# Reading an antibody interface, residue by residue

A glutamate projects from a helix into a nest of hydrogen bonds offered by an antibody loop. It belongs to our target, the DNA circularization N-terminal domain-containing protein from Faecousia, possibly represented here by a single domain.

Target: MQFRNFTWPNEPSSLRVTSRRRTALLEEPGGGWTLQDLGTAARTVTGEGVFFGETAYESLRTLEALLAQGGAGALTLPHVGTLQAVLTELEGEQEPRENFVRYRFTFVEAA

Starting antibody Fv: VH: EVKLVESGGGLVKPGGSLKLSCTASGITLSRTYMSWVRQIPEKRLEWVASIGLFSGPYYPDSVKGRFTISRDNVRNILYLQMSSLRSEDTALYYCARLNAVSYWGQGTLVTVSS VL: DIVMTQAAFSNPVTLGTSASISCRSTKSLLDSDGYNNLYWYLQKPGQSPQLLILQASIRASGVPDRFSSSGSGTDFTLRISRVEAEDVGVYYCAQHLSIHPTFGGGTKLEIK

Computed backbone of the complex, before any changes:
Amino acid sequence: MQFRNFTWPNEPSSLRVTSRRRTALLEEPGGGWTLQDLGTAARTVTGEGVFFGETAYESLRTLEALLAQGGAGALTLPHVGTLQAVLTELEGEQEPRENFVRYRFTFVEAA
Amino acid sequence: EVKLVESGGGLVKPGGSLKLSCTASGITLSRTYMSWVRQIPEKRLEWVASIGLFSGPYYPDSVKGRFTISRDNVRNILYLQMSSLRSEDTALYYCARLNAVSYWGQGTLVTVSS
Amino acid sequence: DIVMTQAAFSNPVTLGTSASISCRSTKSLLDSDGYNNLYWYLQKPGQSPQLLILQASIRASGVPDRFSSSGSGTDFTLRISRVEAEDVGVYYCAQHLSIHPTFGGGTKLEIK
Repeated sequence: MQFRNFTWPNEPSSLRVTSRRRTALLEEPGGGWTLQDLGTAARTVTGEGVFFGETAYESLRTLEALLAQGGAGALTLPHVGTLQAVLTELEGEQEPRENFVRYRFTFVEAA
Repeated sequence: EVKLVESGGGLVKPGGSLKLSCTASGITLSRTYMSWVRQIPEKRLEWVASIGLFSGPYYPDSVKGRFTISRDNVRNILYLQMSSLRSEDTALYYCARLNAVSYWGQGTLVTVSS
Repeated sequence: DIVMTQAAFSNPVTLGTSASISCRSTKSLLDSDGYNNLYWYLQKPGQSPQLLILQASIRASGVPDRFSSSGSGTDFTLRISRVEAEDVGVYYCAQHLSIHPTFGGGTKLEIK
């Protein structure tokens, strides 16, 4: 898994991609209706895992910097491919013990 | 839906203090990078504070040492504590998430006048 | 600090014609990943700023395709084709290359 220039040192323990389509129901004056397909909605990618080893906190800080930057970038997912996405949420638990960080993230597809 | 509502603005004398609040819903402040941006009437937008998750807070030199951004994660409220206020701090203060996923409140007016 | 410069007013335009708004920065906004860290906002009368364009190229959700952005590095242009009455407001450019964002002074779009 990769986002911009950051490569996960180990894969997330869970990864969820949510896809949906947008639709509109248009009611006709004569009492009928038309279902309009407006295309796919922005996909959401959520994941969680653990960074460990001497670079664990550096990995979390890199994700925090990407969150603060707030721009779109290339998100490459295992077995799904690459999409343009924004990192919108980040959660991390800093452990009192060294070299261990639990994390959770949310990406939203950009155009 | 995301909603940001600022409050706590008002009239204050130079040298005074004021604490602004931003109540958030539809967004979890402890998981997002948040900022305060002020707008001098009719013109300029100026960033005045940001709070990170594990680093920061961050301020421009114009307010550093006088302003403090903070967050109540339980109540989901962002704060801006302002002290040693000056006439040039008179502005509409926005609570905002900036950049690609952008949300802004309606602002709260701070007037610093004798 | 990175200084962002805009003219205070656009040339007045007739409804249905094109408008262009320029923005310059004192430092290149192109990052090491090849993205320009320039953002365009619109503030309509009585409203908060709203994002129009991110990273000098990508329209924000819900923004019509008549809005576009071009330029790279230090010089950027927002283009509005087929200007409508609802496009009236002040257009701001902003940079987010680092944790210290800075905004241009705003360009007011005027209709003839």

Every structure and outcome below is a model's prediction, plausible but untested by experiment. H: and L: mark the antibody's heavy and light chains, each numbered sequentially; target residues, such as that glutamate, E64, have no prefix. Each variant is compared with the incumbent, the best design so far.

## H:G52T + L:N37Q

H:G52 grazes E64, and L:N37 hydrogen-bonds to Q69. Is there room to enlarge both? The variant ranks far worse, with no reliable pose. Threonine may crowd CDR-H2, or glutamine may overreach its partner; the pair cannot tell us which.

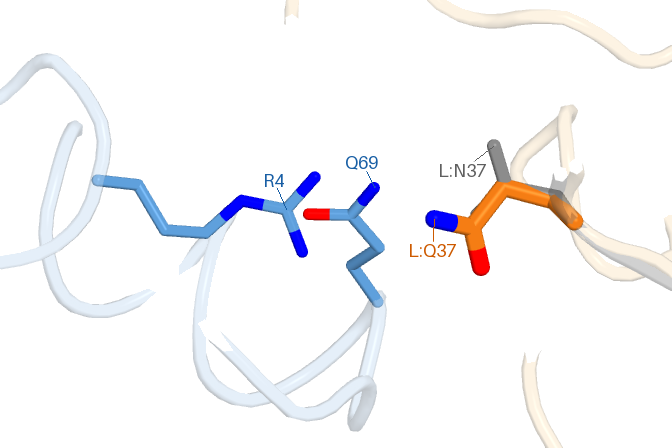
L:N37Q laid onto the earlier pose near R4 and Q69, with the old side chain gray, the new orange and target residues blue. The close-ups each come from a single predicted structure, whose polar contacts are dashed; only those that persist from model to model count as bonds in the text.

## H:R31Y

H:R31 lies against E89 and E91, forming a salt bridge to E91 and a backbone hydrogen bond to L90. Can tyrosine do this job? The change is computed to be unfavorable. Packing and backbone bonding survive, but a neutral hydrogen bond replaces the salt bridge, probably a poorer match for this acidic strand.

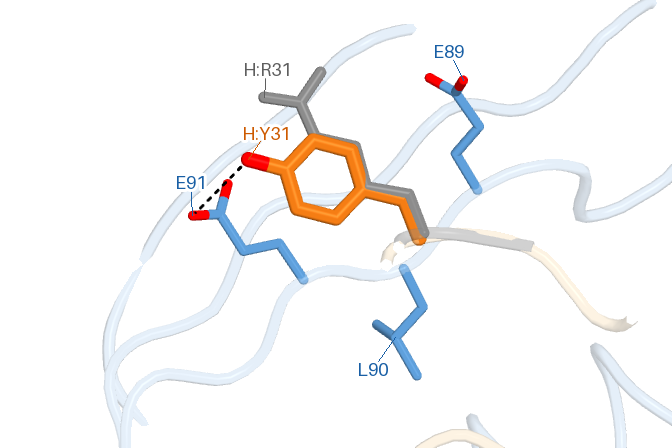
H:R31Y beside E89, L90 and E91.

## H:T32S + H:Y33F

H:T32 brushes L67, T88 and E89, while H:Y33 rests on L67 and A68. What happens without a methyl on one and a hydroxyl on the other? The ranking holds about level. Both keep their contacts, suggesting that the ring is what suits this nonpolar patch. Elsewhere, H:V101 reaches V108 and H:R97 loses its bond to the T88 backbone.

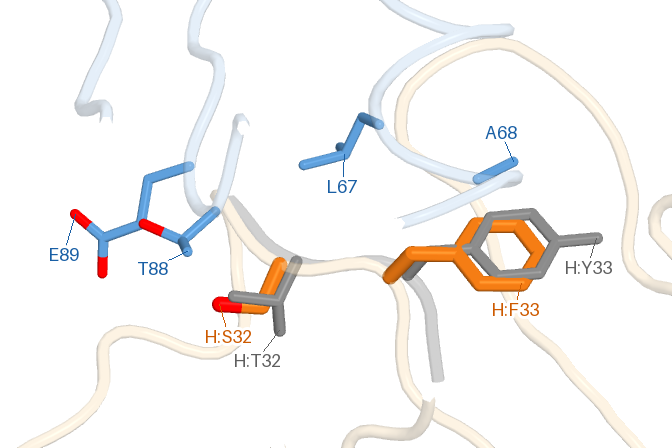
H:T32S + H:Y33F with L67, A68, T88 and E89.

## H:N99G + H:A100T

H:N99 touches G70 and bonds to the A68 and Q69 backbones. H:A100 pairs its backbone with G70 and contacts G71 and V86. How does CDR-H3 take a redistribution of bulk? The pair is computed to be strongly unfavorable, leaving no dependable pose. Lost amide bonds or crowding by threonine could be responsible.

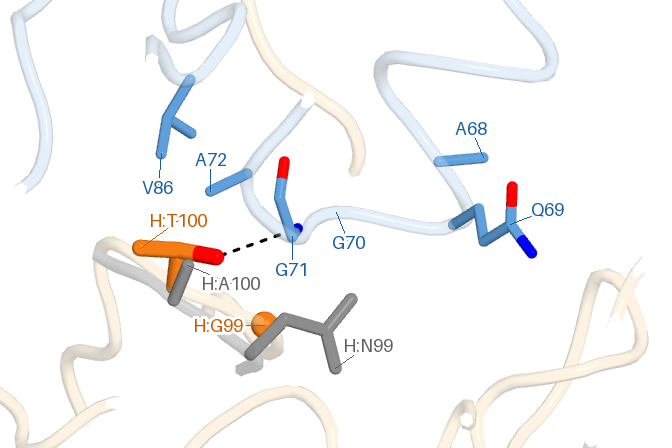
H:N99G + H:A100T near A68 through A72 and V86.

## L:D33E

L:D33 makes a salt bridge with R4 and a hydrogen bond with N5. What does an extra methylene do? This variant ranks better and becomes the incumbent. Glutamate keeps the bridge, leans on both residues and bonds to the N5 backbone, so its reach seems to suit this loop. Meanwhile, H:T32 gains a bond to the T88 backbone, and L:Y35 loses one to Q84.

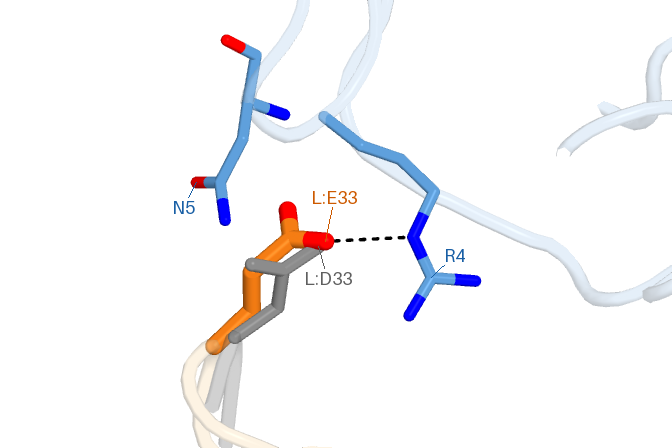
L:D33E next to R4 and N5.

## H:L53R

H:L53 sits against L90, with its backbone bonded to E64. Does arginine fit, given the acids nearby? It ranks far worse, and the model finds no convincing pose. A long, charged side chain probably sits poorly against the leucine.

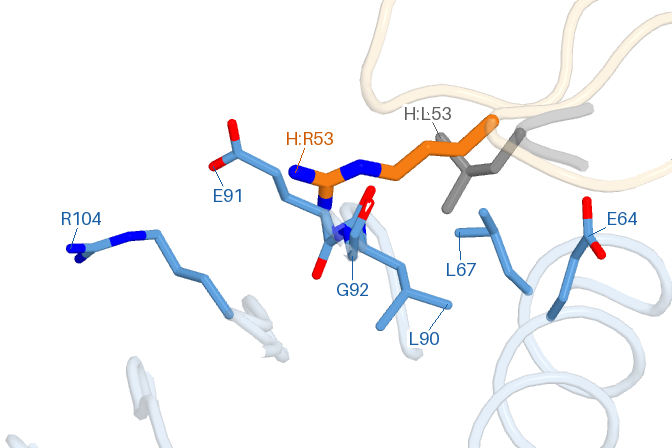
H:L53R laid onto the earlier pose among E64, L67, L90, E91, G92 and R104.

## H:S30A + L:Y39W

H:S30 only skims L90, as L:Y39 does G70 and G71. What comes of a plainer side chain and a broader ring? The combination is computed to be favorable, and both changes carry forward. Alanine still skims L90, while tryptophan settles onto the glycines, whose exposed backbone can accommodate a flat ring. H:N99 bonds to the L87 backbone, H:V101 shifts from V86 to V108, and H:A100 leaves G71. Tryptophan is a plausible cause, but neither change is tested alone.

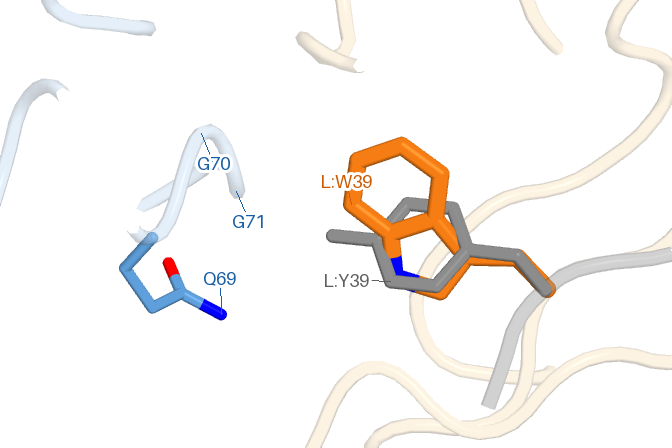
L:Y39W with Q69, G70 and G71.

## H:R31Y

In this incumbent, H:R31 still bridges to E91 but also lies near the positive R104. How does tyrosine compare here? It ranks worse. The like-charge pairing disappears, but so does the salt bridge, which apparently matters more. The H:N99 bond to L87 and the L:W39 contact with G70 also go.

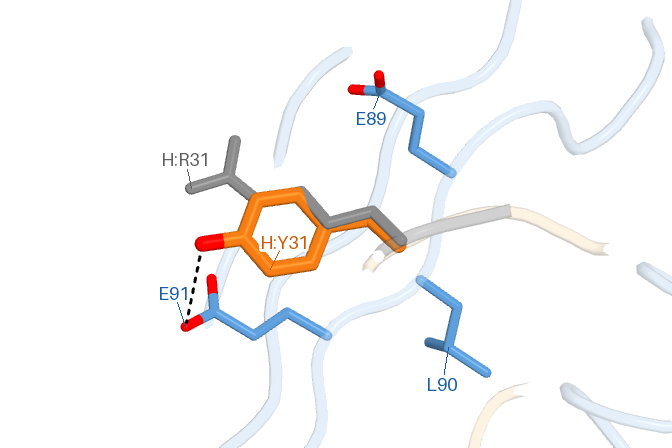
H:R31Y alongside E89, L90 and E91.

## H:R97F + L:S61A

H:R97 now makes only glancing contact with T88, and L:S61 has no steady partner. What if both become nonpolar? The computed effect is roughly neutral. Phenylalanine presses against T88, while alanine finds no partner. Any gain may be offset as H:R31 packs less against E91 and H:T32 loses its T88 bond.

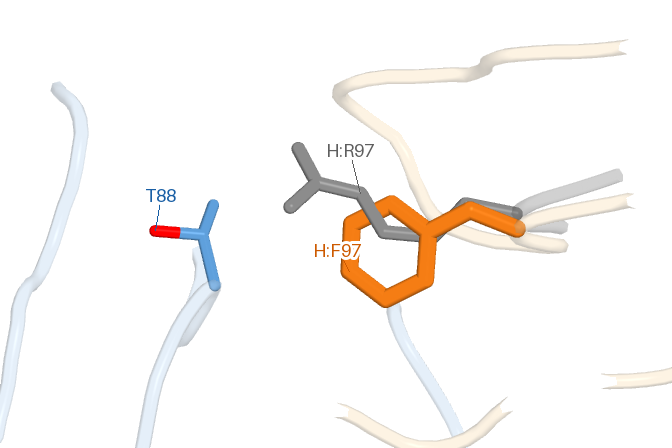
H:R97F beside T88.

## L:I99V

L:I99 lightly touches A68 and Q69. Does trimming a carbon matter? The variant ranks about the same. Valine brushes only A68, suggesting that the lost touch contributes little.

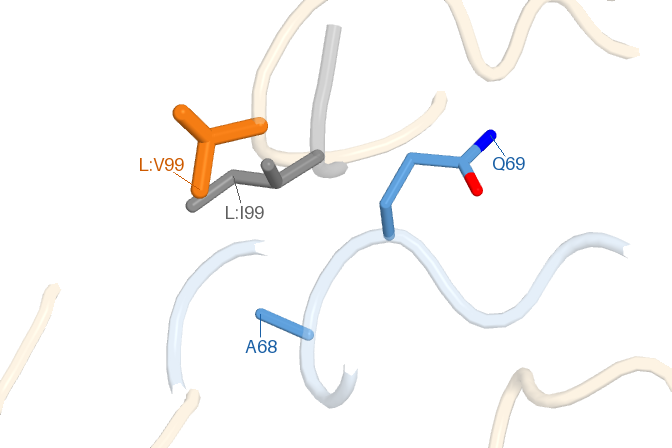
L:I99V near A68 and Q69.

## L:R59M + L:I99F

L:R59 grazes A111, and L:I99 sits at the edge of A68 and Q69. How do methionine and phenylalanine fare? Together they are computed to be unfavorable. Methionine still grazes A111 and the ring meets A68 more fully, but H:N99 loses its L87 bond. The ring may nudge CDR-H3, though removing the arginine could also be responsible.

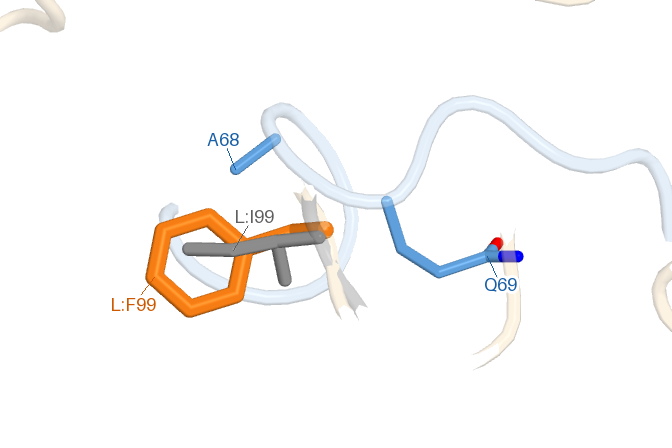
L:I99F near A68 and Q69.

## H:R97S

With H:R97 merely brushing T88, will a small serine serve? It ranks far worse. Serine makes no steady target contact, and the bonds from H:T32 to T88 and H:N99 to L87 disappear. Since phenylalanine is tolerated, bulk here may brace the surrounding loops.

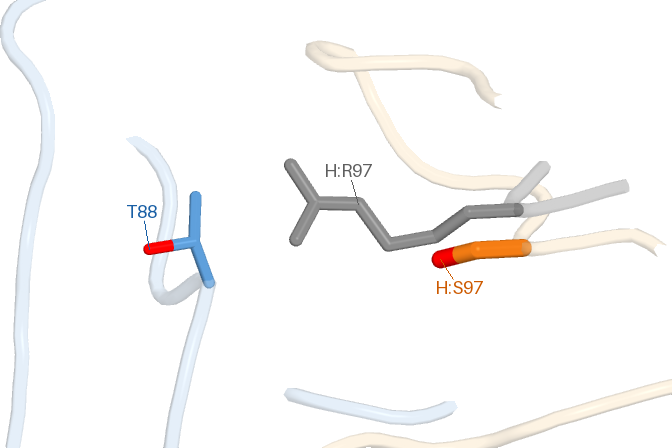
H:R97S beside T88.

## H:Y33F + H:R97K

H:Y33 covers L67 and A68, and H:R97 skims T88. What follows from conservative changes at both? The result is computed to be strongly unfavorable. Both contacts persist, although H:T32 loses its T88 bond and L:E33 packs less against R4. These contacts hardly explain so large a drop. Perhaps position 97 needs a broad, flat group, as in arginine or phenylalanine, but lysine is not tested alone.

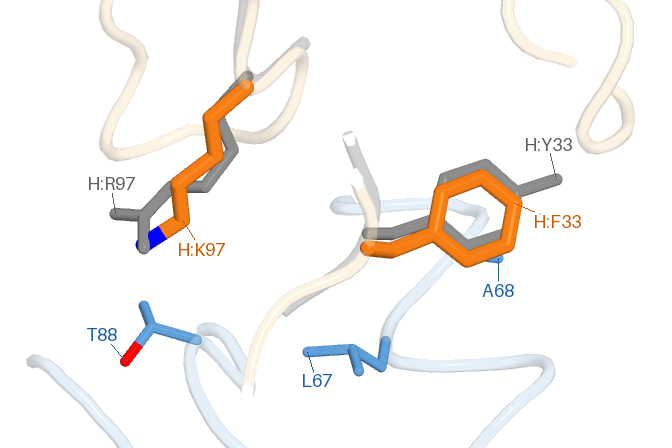
H:Y33F + H:R97K with L67, A68 and T88.

## H:A100W

H:A100 touches V86 and shares a backbone hydrogen bond with G70. What would a large ring do here? The variant ranks far worse. Tryptophan reaches V86 and A110, but the G70 bond is lost, along with the H:T32 and H:N99 bonds and the H:V101 contact with T88. Its bulk probably pushes CDR-H3 out of position.

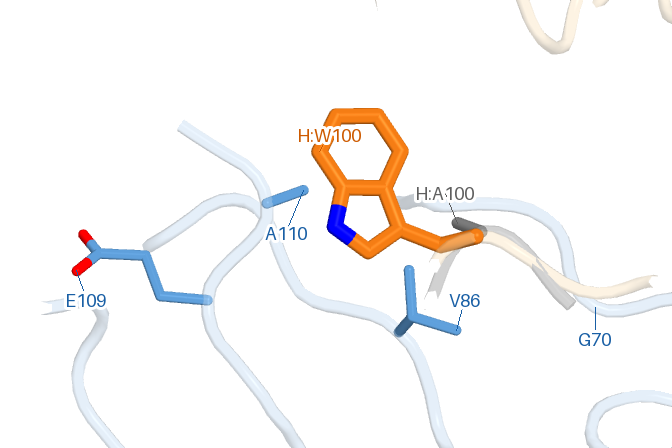
H:A100W among G70, V86, E109 and A110.

## L:Y35E + L:S61D

L:Y35 lies against R4 and G73, while L:S61 has no regular contact. What do added acids bring? They are computed to be strongly unfavorable. Aspartate forms a salt bridge with R22, but glutamate holds no steady contact, and the H:S55 backbone bond to E64 and the H:N99 bond to L87 vanish. Losing the ring may outweigh the new bridge, though the changes are not separated.

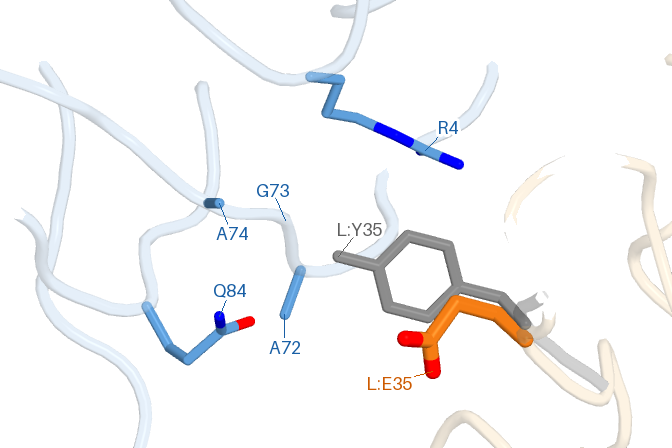
L:Y35E near R4, A72, G73, A74 and Q84.

## H:F54W

H:F54 nestles among L60, E64 and G92, its backbone bonded to E64. How does a larger aromatic compare? It ranks worse. Tryptophan makes the same contacts, so they offer no explanation; the space may simply fit phenylalanine better.

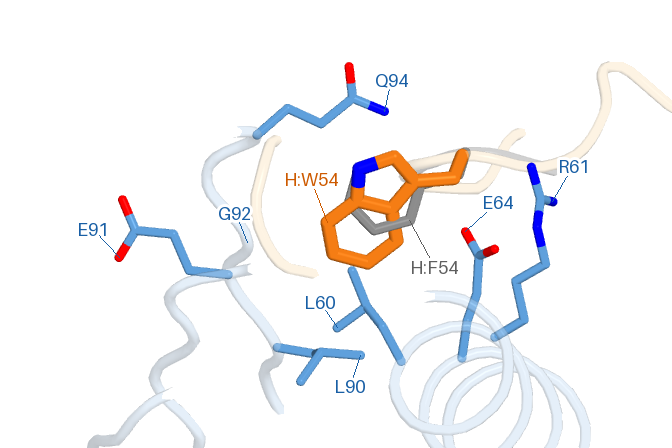
H:F54W among L60, R61, E64, L90, E91, G92 and Q94.

## H:V101F

H:V101 rests on T88 and V108. Can this strand surface take a ring? The ranking is essentially unchanged. Phenylalanine adds contact with V86 while H:N99 loses its L87 bond, possibly an even trade.

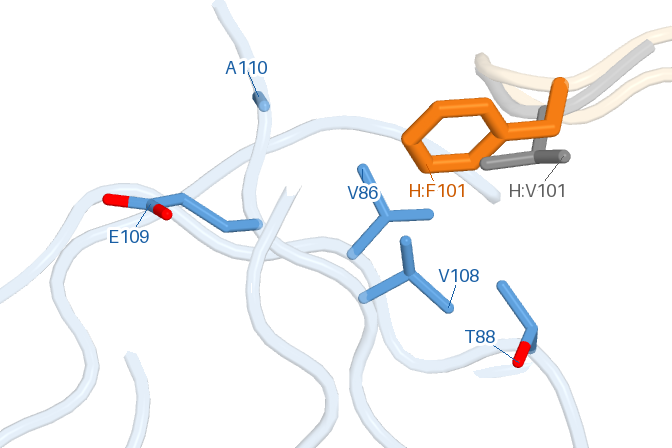
H:V101F with V86, T88, V108, E109 and A110.

## H:R31K + H:N99L

H:R31 engages E89, L90 and E91, and H:N99 touches G70 while bonding to the L87 backbone. What if one keeps its charge and the other roughly its size? The variant ranks far worse, with no trustworthy pose. Leucine cannot supply the amide's hydrogen bonds, which fits the earlier result with glycine, but both variants carry another change.

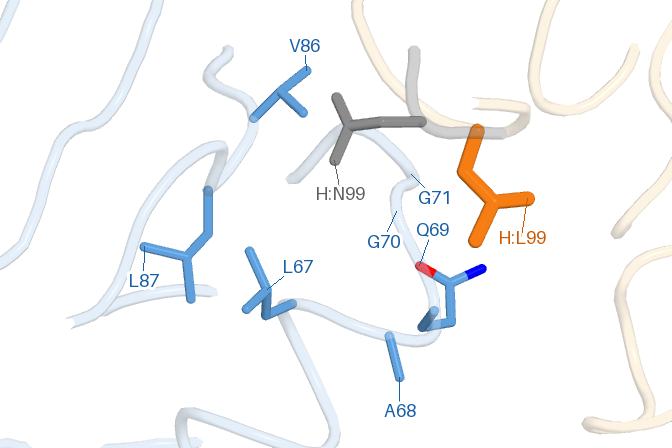
H:N99L laid onto the earlier pose near L67 through G71, V86 and L87.

## What this target wants

The best design carries L:D33E + H:S30A + L:Y39W. It ranks far better than the start, with a confidently predicted interface.

Final design: VH: EVKLVESGGGLVKPGGSLKLSCTASGITLARTYMSWVRQIPEKRLEWVASIGLFSGPYYPDSVKGRFTISRDNVRNILYLQMSSLRSEDTALYYCARLNAVSYWGQGTLVTVSS VL: DIVMTQAAFSNPVTLGTSASISCRSTKSLLDSEGYNNLWWYLQKPGQSPQLLILQASIRASGVPDRFSSSGSGTDFTLRISRVEAEDVGVYYCAQHLSIHPTFGGGTKLEIK

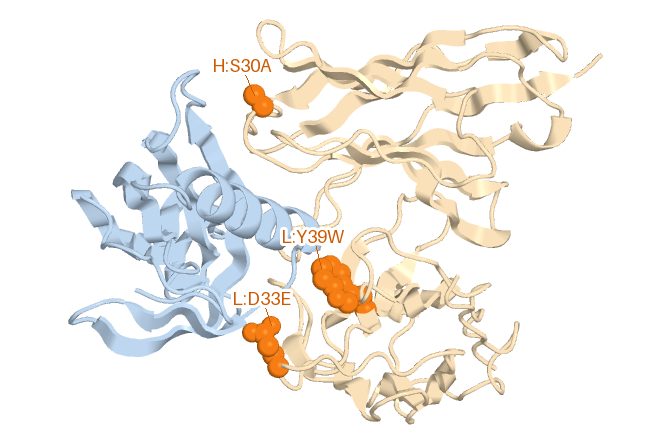
The final complex, target pale blue and binder pale orange, with side chains that differ from the start as orange spheres.

The predictions favor complementary charges: arginine at H:31 for E91, and acids at L:31 and L:33 for R4, with glutamate preferred at L:33. They favor a CDR-H2 that cradles E64 through its backbone and H:S55, with leucine at H:53 and phenylalanine at H:54.

The favored design also lays rings on exposed surfaces: H:33 on L67 and A68, L:35 on R4 and G73, and tryptophan at L:39 on the glycine loop, which L:N37 and L:Q55 flank with hydrogen bonds. In CDR-H3, the predictions point to a bulky, flat-ended side chain at H:97, asparagine at H:99, a small residue at H:100 and a nonpolar one at H:101.

They disfavor charge at H:53, tyrosine at H:31, tryptophan at H:54 or H:100, and serine at H:97. Be wary, too, of a new contact that costs the backbone hydrogen bonds around it.